Q: The target is a Cupin type-2 domain-containing protein from unclassified Acidobacteriota, possibly a single domain of it.

Target sequence: MMLLMRIDRWDVRRDGPLSEAALQRKLQALGYQVTARTYSSGSASPTCTDSKERIEAVVHGLVKVSIDGEAAILTAGDVVYVPRGAVRRVEVVGTNSAHCLEAVYQTDEDEVA

Starting minibinder: PPLEDMSADQIRELLRAAARSRGAYRRLIRRLKAASLSKSTVRLWLRILDEVADEPGGFSFWDYLAVRYQLKKAARN

Folding the sequences together gives this model.
Amino acid sequence: MMLLMRIDRWDVRRDGPLSEAALQRKLQALGYQVTARTYSSGSASPTCTDSKERIEAVVHGLVKVSIDGEAAILTAGDVVYVPRGAVRRVEVVGTNSAHCLEAVYQTDEDEVA
Amino acid sequence: PPLEDMSADQIRELLRAAARSRGAYRRLIRRLKAASLSKSTVRLWLRILDEVADEPGGFSFWDYLAVRYQLKKAARN
């Protein structure tokens, strides 16, 4: 079981200005299908396990992401890798909504890992 | 040796080099783009990549994902 989450924080010197489009471009360049999702204040995703690896990226707002019993608070520019089969939950922190990008490998590719 | 024929030790050392050298990284990406690998070989590479990424001085987040992407693309259908 992994004890540390793989997280990256947007760095303007490295990455340029943060934007939804910039985050989306980075994810799409790696072959992910990207879908935007907005979480209402006080909401959370169900705790779930997914057969596909995912990336959760925060465009704005504050979310707590739990993966296999480890949790981190993410905000604008933060991304987290969710391994295939991991137990995952996303919940909004505070009184504002959160806007995220969810990246998934999709379509007719073979499962190799 | 061809990427398909590398041992686990050879794969690990190649990935360690790529994690720590931009030149080695670019060469790895170039070789993966040209490769056609069996599914079993891709599974082996992915397992070792995860191990190397967890080492001190392992891959950055985005480099890790880029190598994963190229490995999946190299898999024979």
């Amino acid at each position: 079981m992994m004890l540390l989450m793989r997280i990256d924080r947007w760095d303007v010197r490295r990455d340029g200005p943060l934007s939804e489009a910039a985050l989306q471009r980075k994810l799409q360049a790696l072959g992910y299908q990207v879908t935007a999702r907005t979480y209402s204040s006080g909401s959370a995703s169900p705790t779930c396990t997914d057969s596909k690896e995912r990336i959760e990226a925060v465009v704005h707002g504050l979310v707590k992401v739990s993966i296999d019993g480890e949790a981190a608070i993410l905000t604008a520019g933060d991304v987290v890798y969710v391994p295939r089969g991991a137990v995952r939950r996303v919940e909004v922190v505070g009184t504002n909504s959160a806007h995220c990008l969810e990246a998934v490998y999709q379509t007719d590719e073979d499962e190799v890992a | 040796p061809p990427l398909e024929d590398m041992s686990a030790d050879q794969i690990r050392e190649l990935l360690r080099a790529a994690a720590r050298s931009r030149g080695a990284y670019r060469r790895l990406i170039r070789r993966l783009k040209a490769a056609s690998l069996s599914k079993s070989t891709v599974r082996l590479w992915l397992r070792i990549l995860d191990e190397v990424a967890d080492e001190p001085g392992g891959f950055s987040f985005w480099d890790y994902l880029a190598v994963r992407y190229q490995l999946k693309k190299a898999a024979r259908n």

A: All structures and effects on binding described here are model predictions, not laboratory measurements.

Q: The first trial makes A53E and F61R in the binder. What happens?

A: Predicted affinity holds level. In helix 4, F61 lies against the target's R6, I7, D8 and V79 to Y81, while R61 keeps only R6 and Y81 and brings positive charge near R6. In helix 3, the new glutamate loses alanine's faint touch on R6. The binder shifts and trades other contacts, which may compensate, but the starting sequence remains the working design.

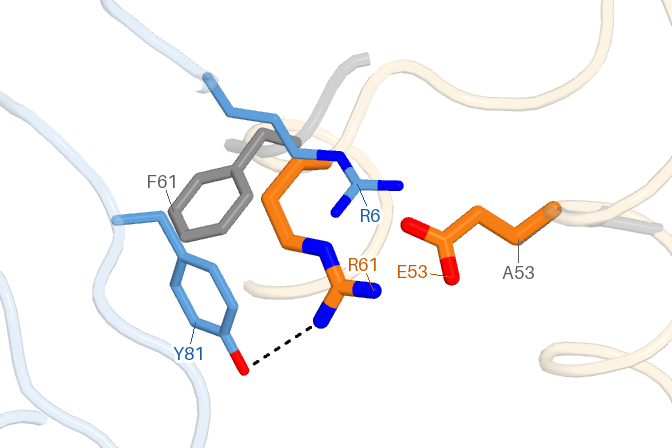
F61R and A53E near target R6 and Y81, with the old binder laid onto the new pose, old side chains gray, new ones orange and target residues blue. The close-ups each come from a single predicted structure, whose polar contacts are dashed; the text follows the consensus of the predictions, so the two can differ.

Q: What about F61Y with R68L?

A: Predicted affinity falls sharply. The changes add a hydroxyl to the buried-looking ring at 61 and remove the charge that pairs R68, also in helix 4, with target E53. The model finds no reliable placement for this binder, so there are no new contacts to say which matters more.

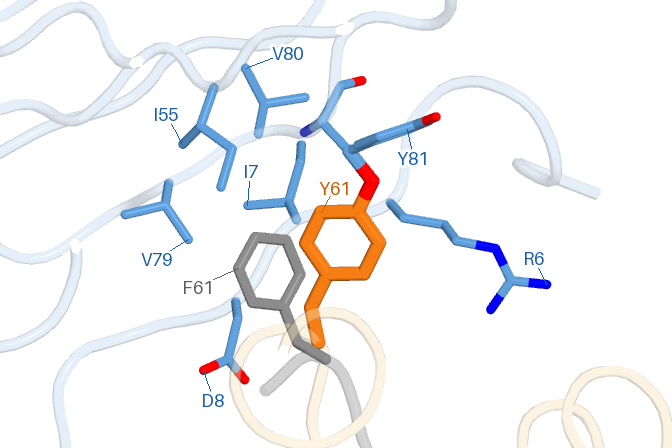
F61Y with target R6, I7, D8, I55, V79, V80 and Y81.

Q: And K72R with N77Q?

A: The pair is computed to be neutral. In helix 4, arginine repeats lysine's salt bridge to target E53 and its contact with Y105, although binder Y69 slips off Y105. Neither amide at the binder's tail end engages the target steadily.

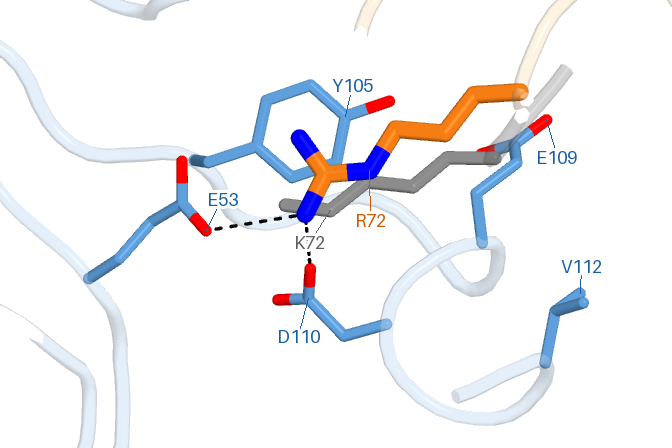
K72R with target E53, Y105, E109, D110 and V112.

Q: How do D54N and R68A fare?

A: They are computed to be unfavorable. In helix 3, D54's salt bridge with target R6 becomes a hydrogen bond, and alanine at 68 cannot reach target E53. Each change removes a charge pair, so either could be responsible.

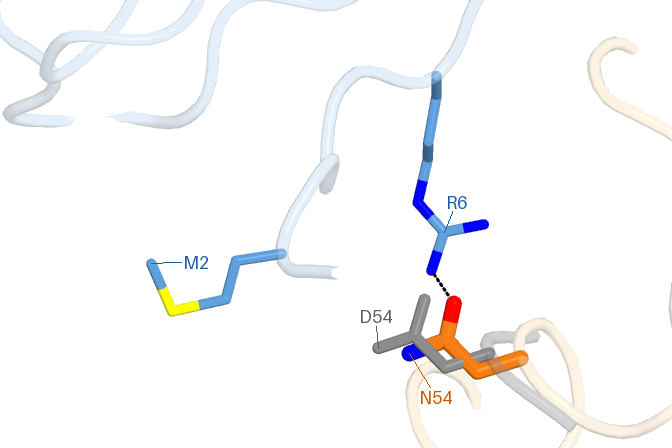
D54N beside target M2 and R6.

Q: What does W62H do?

A: Predicted affinity falls. W62, in helix 4, hydrogen-bonds to target D8 and rests against K26, L27, L30 and V79. Histidine retains only K26 and L30, and the binder's neighboring F61 loses I7, V79 and V80. The smaller, more polar ring probably cannot fill this largely hydrophobic site.

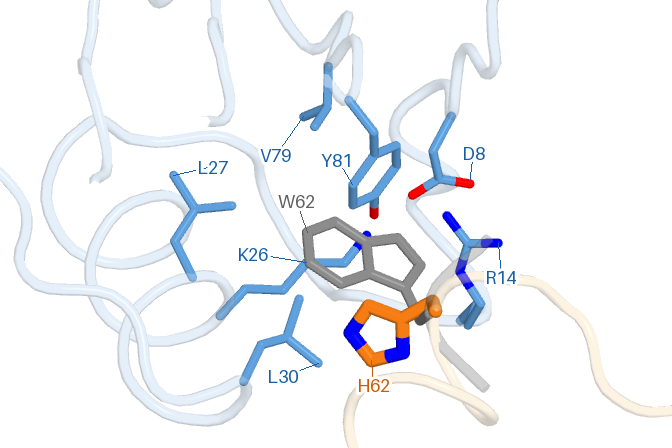
W62H among target D8, K26, L27, L30 and V79.

Q: Next is K72R with A75I.

A: Predicted affinity rises, and this becomes the working design. R72 preserves the contacts with target E53 and Y105. In the binder's closing loop, A75 only grazes target V112, whereas the larger isoleucine settles against it. Binder W62 and Y69 lose some contact with D8 and Y105, respectively. Since K72R was part of a neutral pair earlier, I75 is the likelier source, though it is not tested alone.

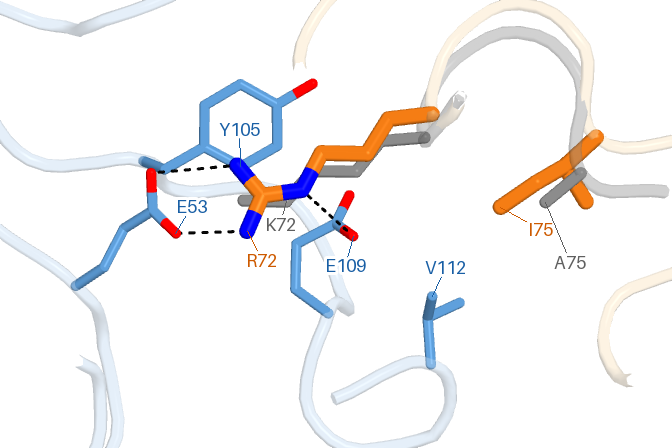
K72R and A75I with target E53, Y105, E109 and V112.

Q: What comes of A53S?

A: Predicted affinity is essentially unchanged, and the working design keeps alanine. Both small side chains merely brush target R6, and the hydroxyl finds no partner on the target.

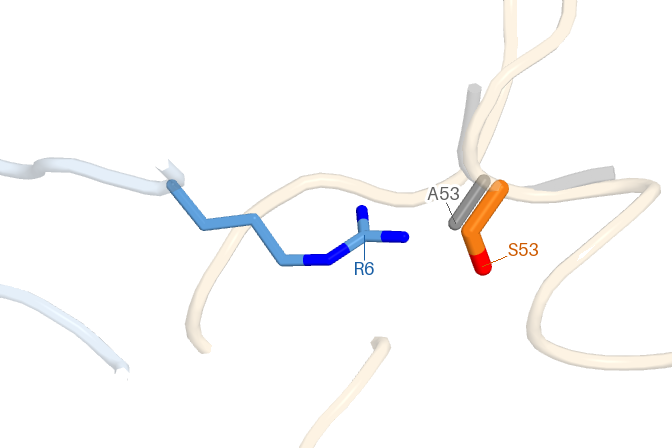
A53S next to target R6.

Q: And A53E with Y69L?

A: This combination is computed to be unfavorable. The binder's new glutamate forms a salt bridge with target R6. In helix 4, leucine keeps tyrosine's contact with target L30 but exchanges G31 for Y32 and Y105. Binder Y64 also leaves Y81, and binder R43 loses a hydrogen bond to the E111 backbone. The cause is not isolated, but an added salt bridge clearly does not guarantee a predicted gain.

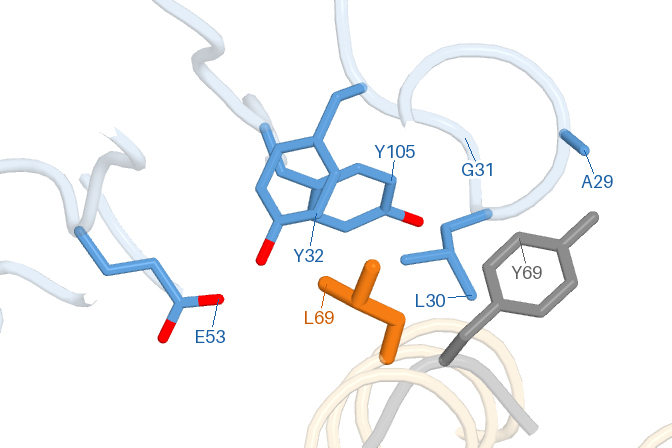
Y69L with target L30, G31, Y32 and Y105.

Q: What is the effect of R68K?

A: The change is computed to be favorable and joins the working design. Like arginine in this background, lysine forms a salt bridge with target E53 and a hydrogen bond with Y81. Binder R72 gains a hydrogen bond to the A113 backbone, while R43 loses its bond to E111. The slimmer side chain may fit better, but the contacts alone do not explain the gain.

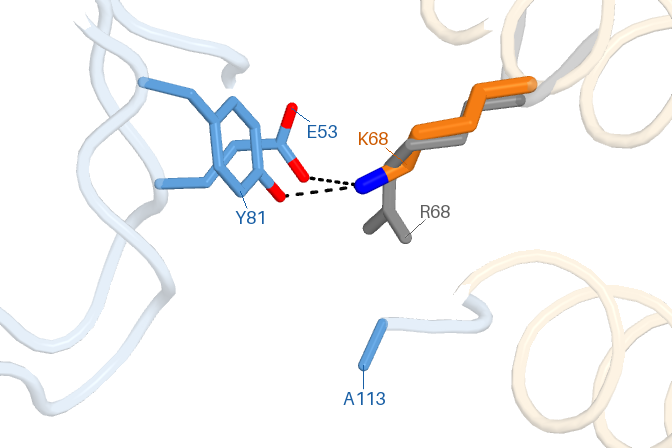
R68K with target E53, Y81 and A113.

Q: How about V42M with R72Y?

A: Predicted affinity falls a long way. In helix 3, V42 touches target V112, but methionine makes no lasting contact. Tyrosine at 72 lies against target Y105 and E109, giving up the salt bridge to E53 and the hydrogen bond to A113. Either the lost charge pair or the lost hydrophobic contact could contribute.

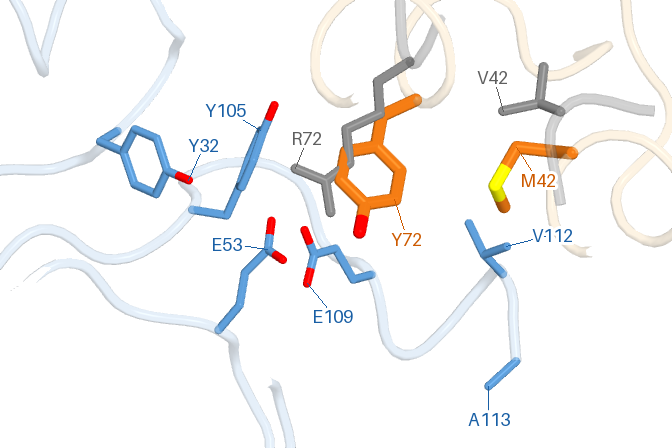
R72Y and V42M with target E53, Y105, E109, V112 and A113.

Q: What follows from A53Y and D54E?

A: Predicted affinity falls. Tyrosine leans on target R6 more fully than alanine, and glutamate maintains aspartate's salt bridge to it, but binder F61 loses target I7. Two larger side chains may crowd R6, though the contacts give no clear explanation.

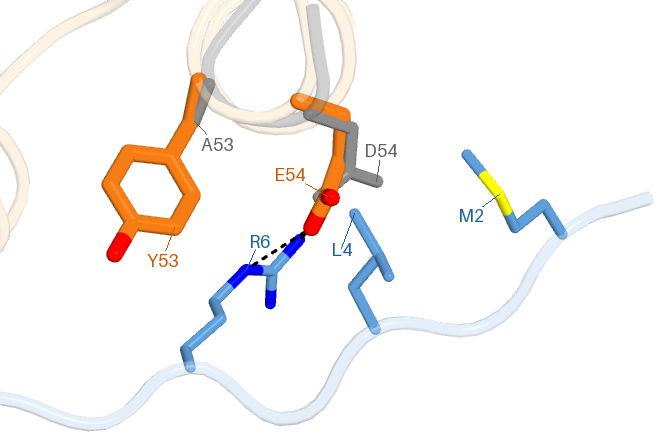
D54E and A53Y near target M2, L4 and R6.

Q: And W62E?

A: It is computed to be strongly unfavorable. Tryptophan's hydrogen bond to target D8 and its contacts with K26, L27, L30 and V79 all disappear. Glutamate pairs with target R14 but sits close to the negative D8 and D15, and binder F61 and I75 lose V80 and V112, respectively. As with histidine, the site appears to need a large hydrophobic ring.

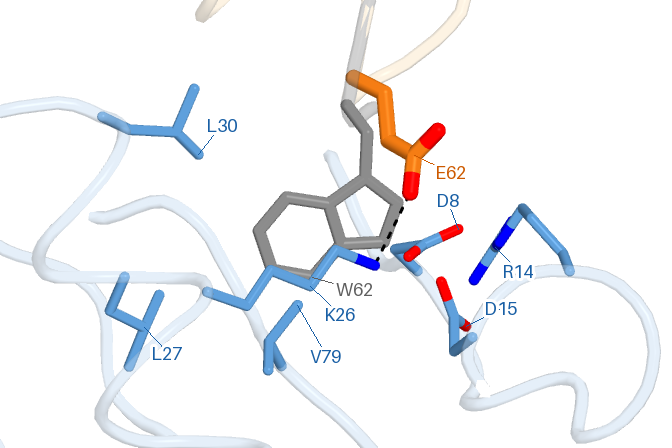
W62E among target D8, R14, D15, L27, L30 and V79.

Q: What do S40A and A66R do?

A: Predicted affinity stays about where it is, and neither is kept. Position 40, in helix 3, has no steady partner on the target with either residue. At 66, in helix 4, alanine and arginine both just skim target L30. These positions seem peripheral.

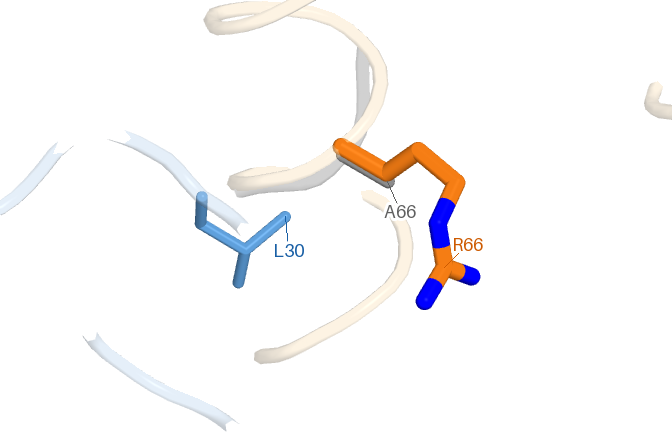
A66R beside target L30.

Q: What about L65I with Y69F?

A: Predicted affinity rises, and both enter the working design. In helix 4, isoleucine keeps leucine's contacts with target L30, I55 and Y81 and adds Y32. Phenylalanine covers L30 and G31 as tyrosine does, without the hydroxyl. The backbone of binder A53 also gains a hydrogen bond to R6. A closer hydrophobic fit is plausible, but the credit belongs to the pair.

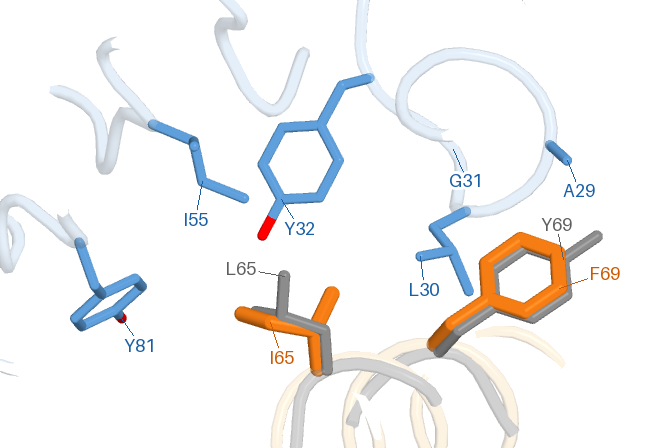
L65I and Y69F with target L30, G31, Y32, I55 and Y81.

Q: How does K68R fare in this background?

A: The change is computed to be unfavorable. Arginine retains the salt bridge to target E53 but loses lysine's hydrogen bond to Y81, while binder R43 picks up V112. Arginine made that hydrogen bond in an earlier design and still trailed lysine, so size or geometry probably matters too.

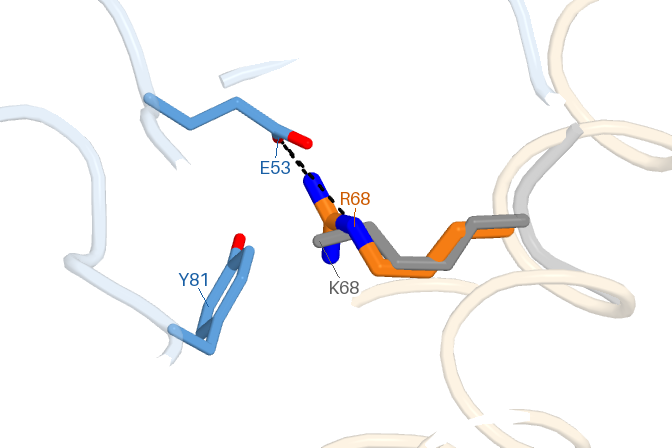
K68R with target E53 and Y81.

Q: And K39R with F61W?

A: Predicted affinity falls steeply. In helix 3, K39 forms a salt bridge with target D110, whereas arginine only brushes D108 and V112. Tryptophan keeps phenylalanine's contacts and hydrogen-bonds to the R6 backbone, but binder A53 loses its bond to R6. The broken charge pair, the bulkier ring or both may be responsible.

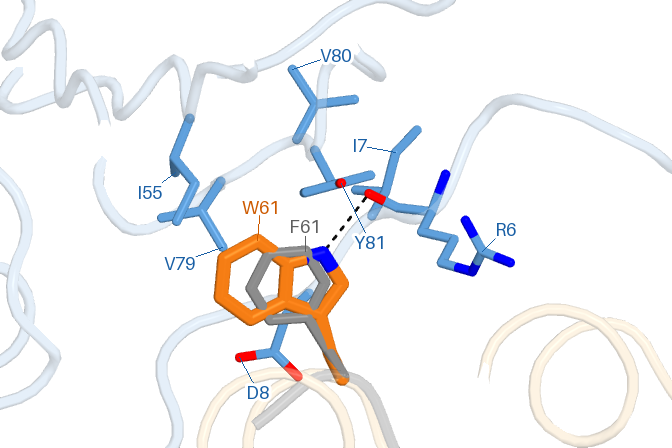
F61W with target R6, I7, D8, I55, V79, V80 and Y81.

Q: What does K68Q do?

A: It is computed to be highly unfavorable. Lysine's salt bridge to target E53 and hydrogen bond to Y81 give way to glancing contacts with those residues and Y32, and binder I75 leaves V112. This single change suggests that position 68 needs positive charge, not just polarity.

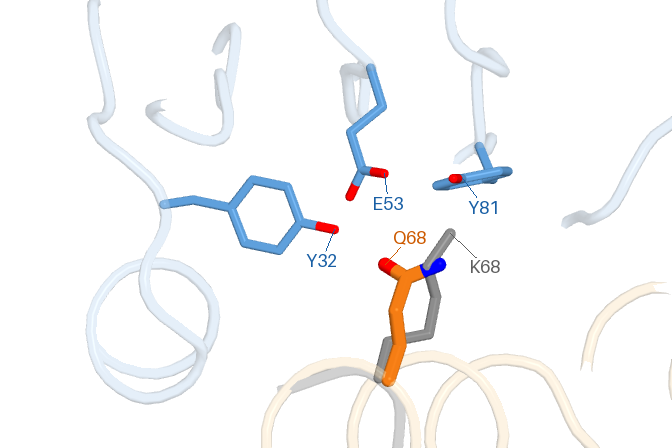
K68Q with target Y32, E53 and Y81.

Q: Which design is best overall?

A: It is the one carrying L65I, R68K, Y69F, K72R and A75I. Its predicted affinity is far above that of the start, and its interface is modelled with confidence.

Final sequence: PPLEDMSADQIRELLRAAARSRGAYRRLIRRLKAASLSKSTVRLWLRILDEVADEPGGFSFWDYIAVKFQLRKAIRN

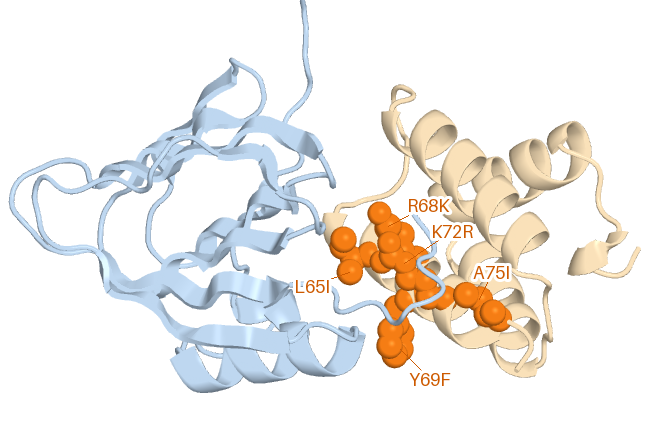
The whole final complex, with the target pale blue, the binder pale orange and side chains that differ from the start as orange spheres.

Q: What does this target want from a binder?

A: The predictions favor a hydrophobic face on helix 4. Binder F61 covers target R6 to D8, I55 and V79 to Y81, while W62 spans L27, L30 and V79 and hydrogen-bonds to D8. I65 and F69 extend that face over L30 to Y32, Y64 rests on R6 and Y81, and I75 meets V112. Around these they favor complementary charges: lysine at 68 and a positive residue at 72 for target E53, D54 for target R6, and K39 for target D110. The support is clearest at 62 and 68, where changes are made singly.

The predictions argue against smaller polar or acidic residues at 62, and against neutral residues or arginine at 68. Larger rings at 61, loss of charge at 54 or 72, and added bulk at both 53 and 54 also call for caution, though that evidence comes from paired changes. Binder positions 40, 66 and 77 appear tolerant, with little predicted gain from the changes tried there.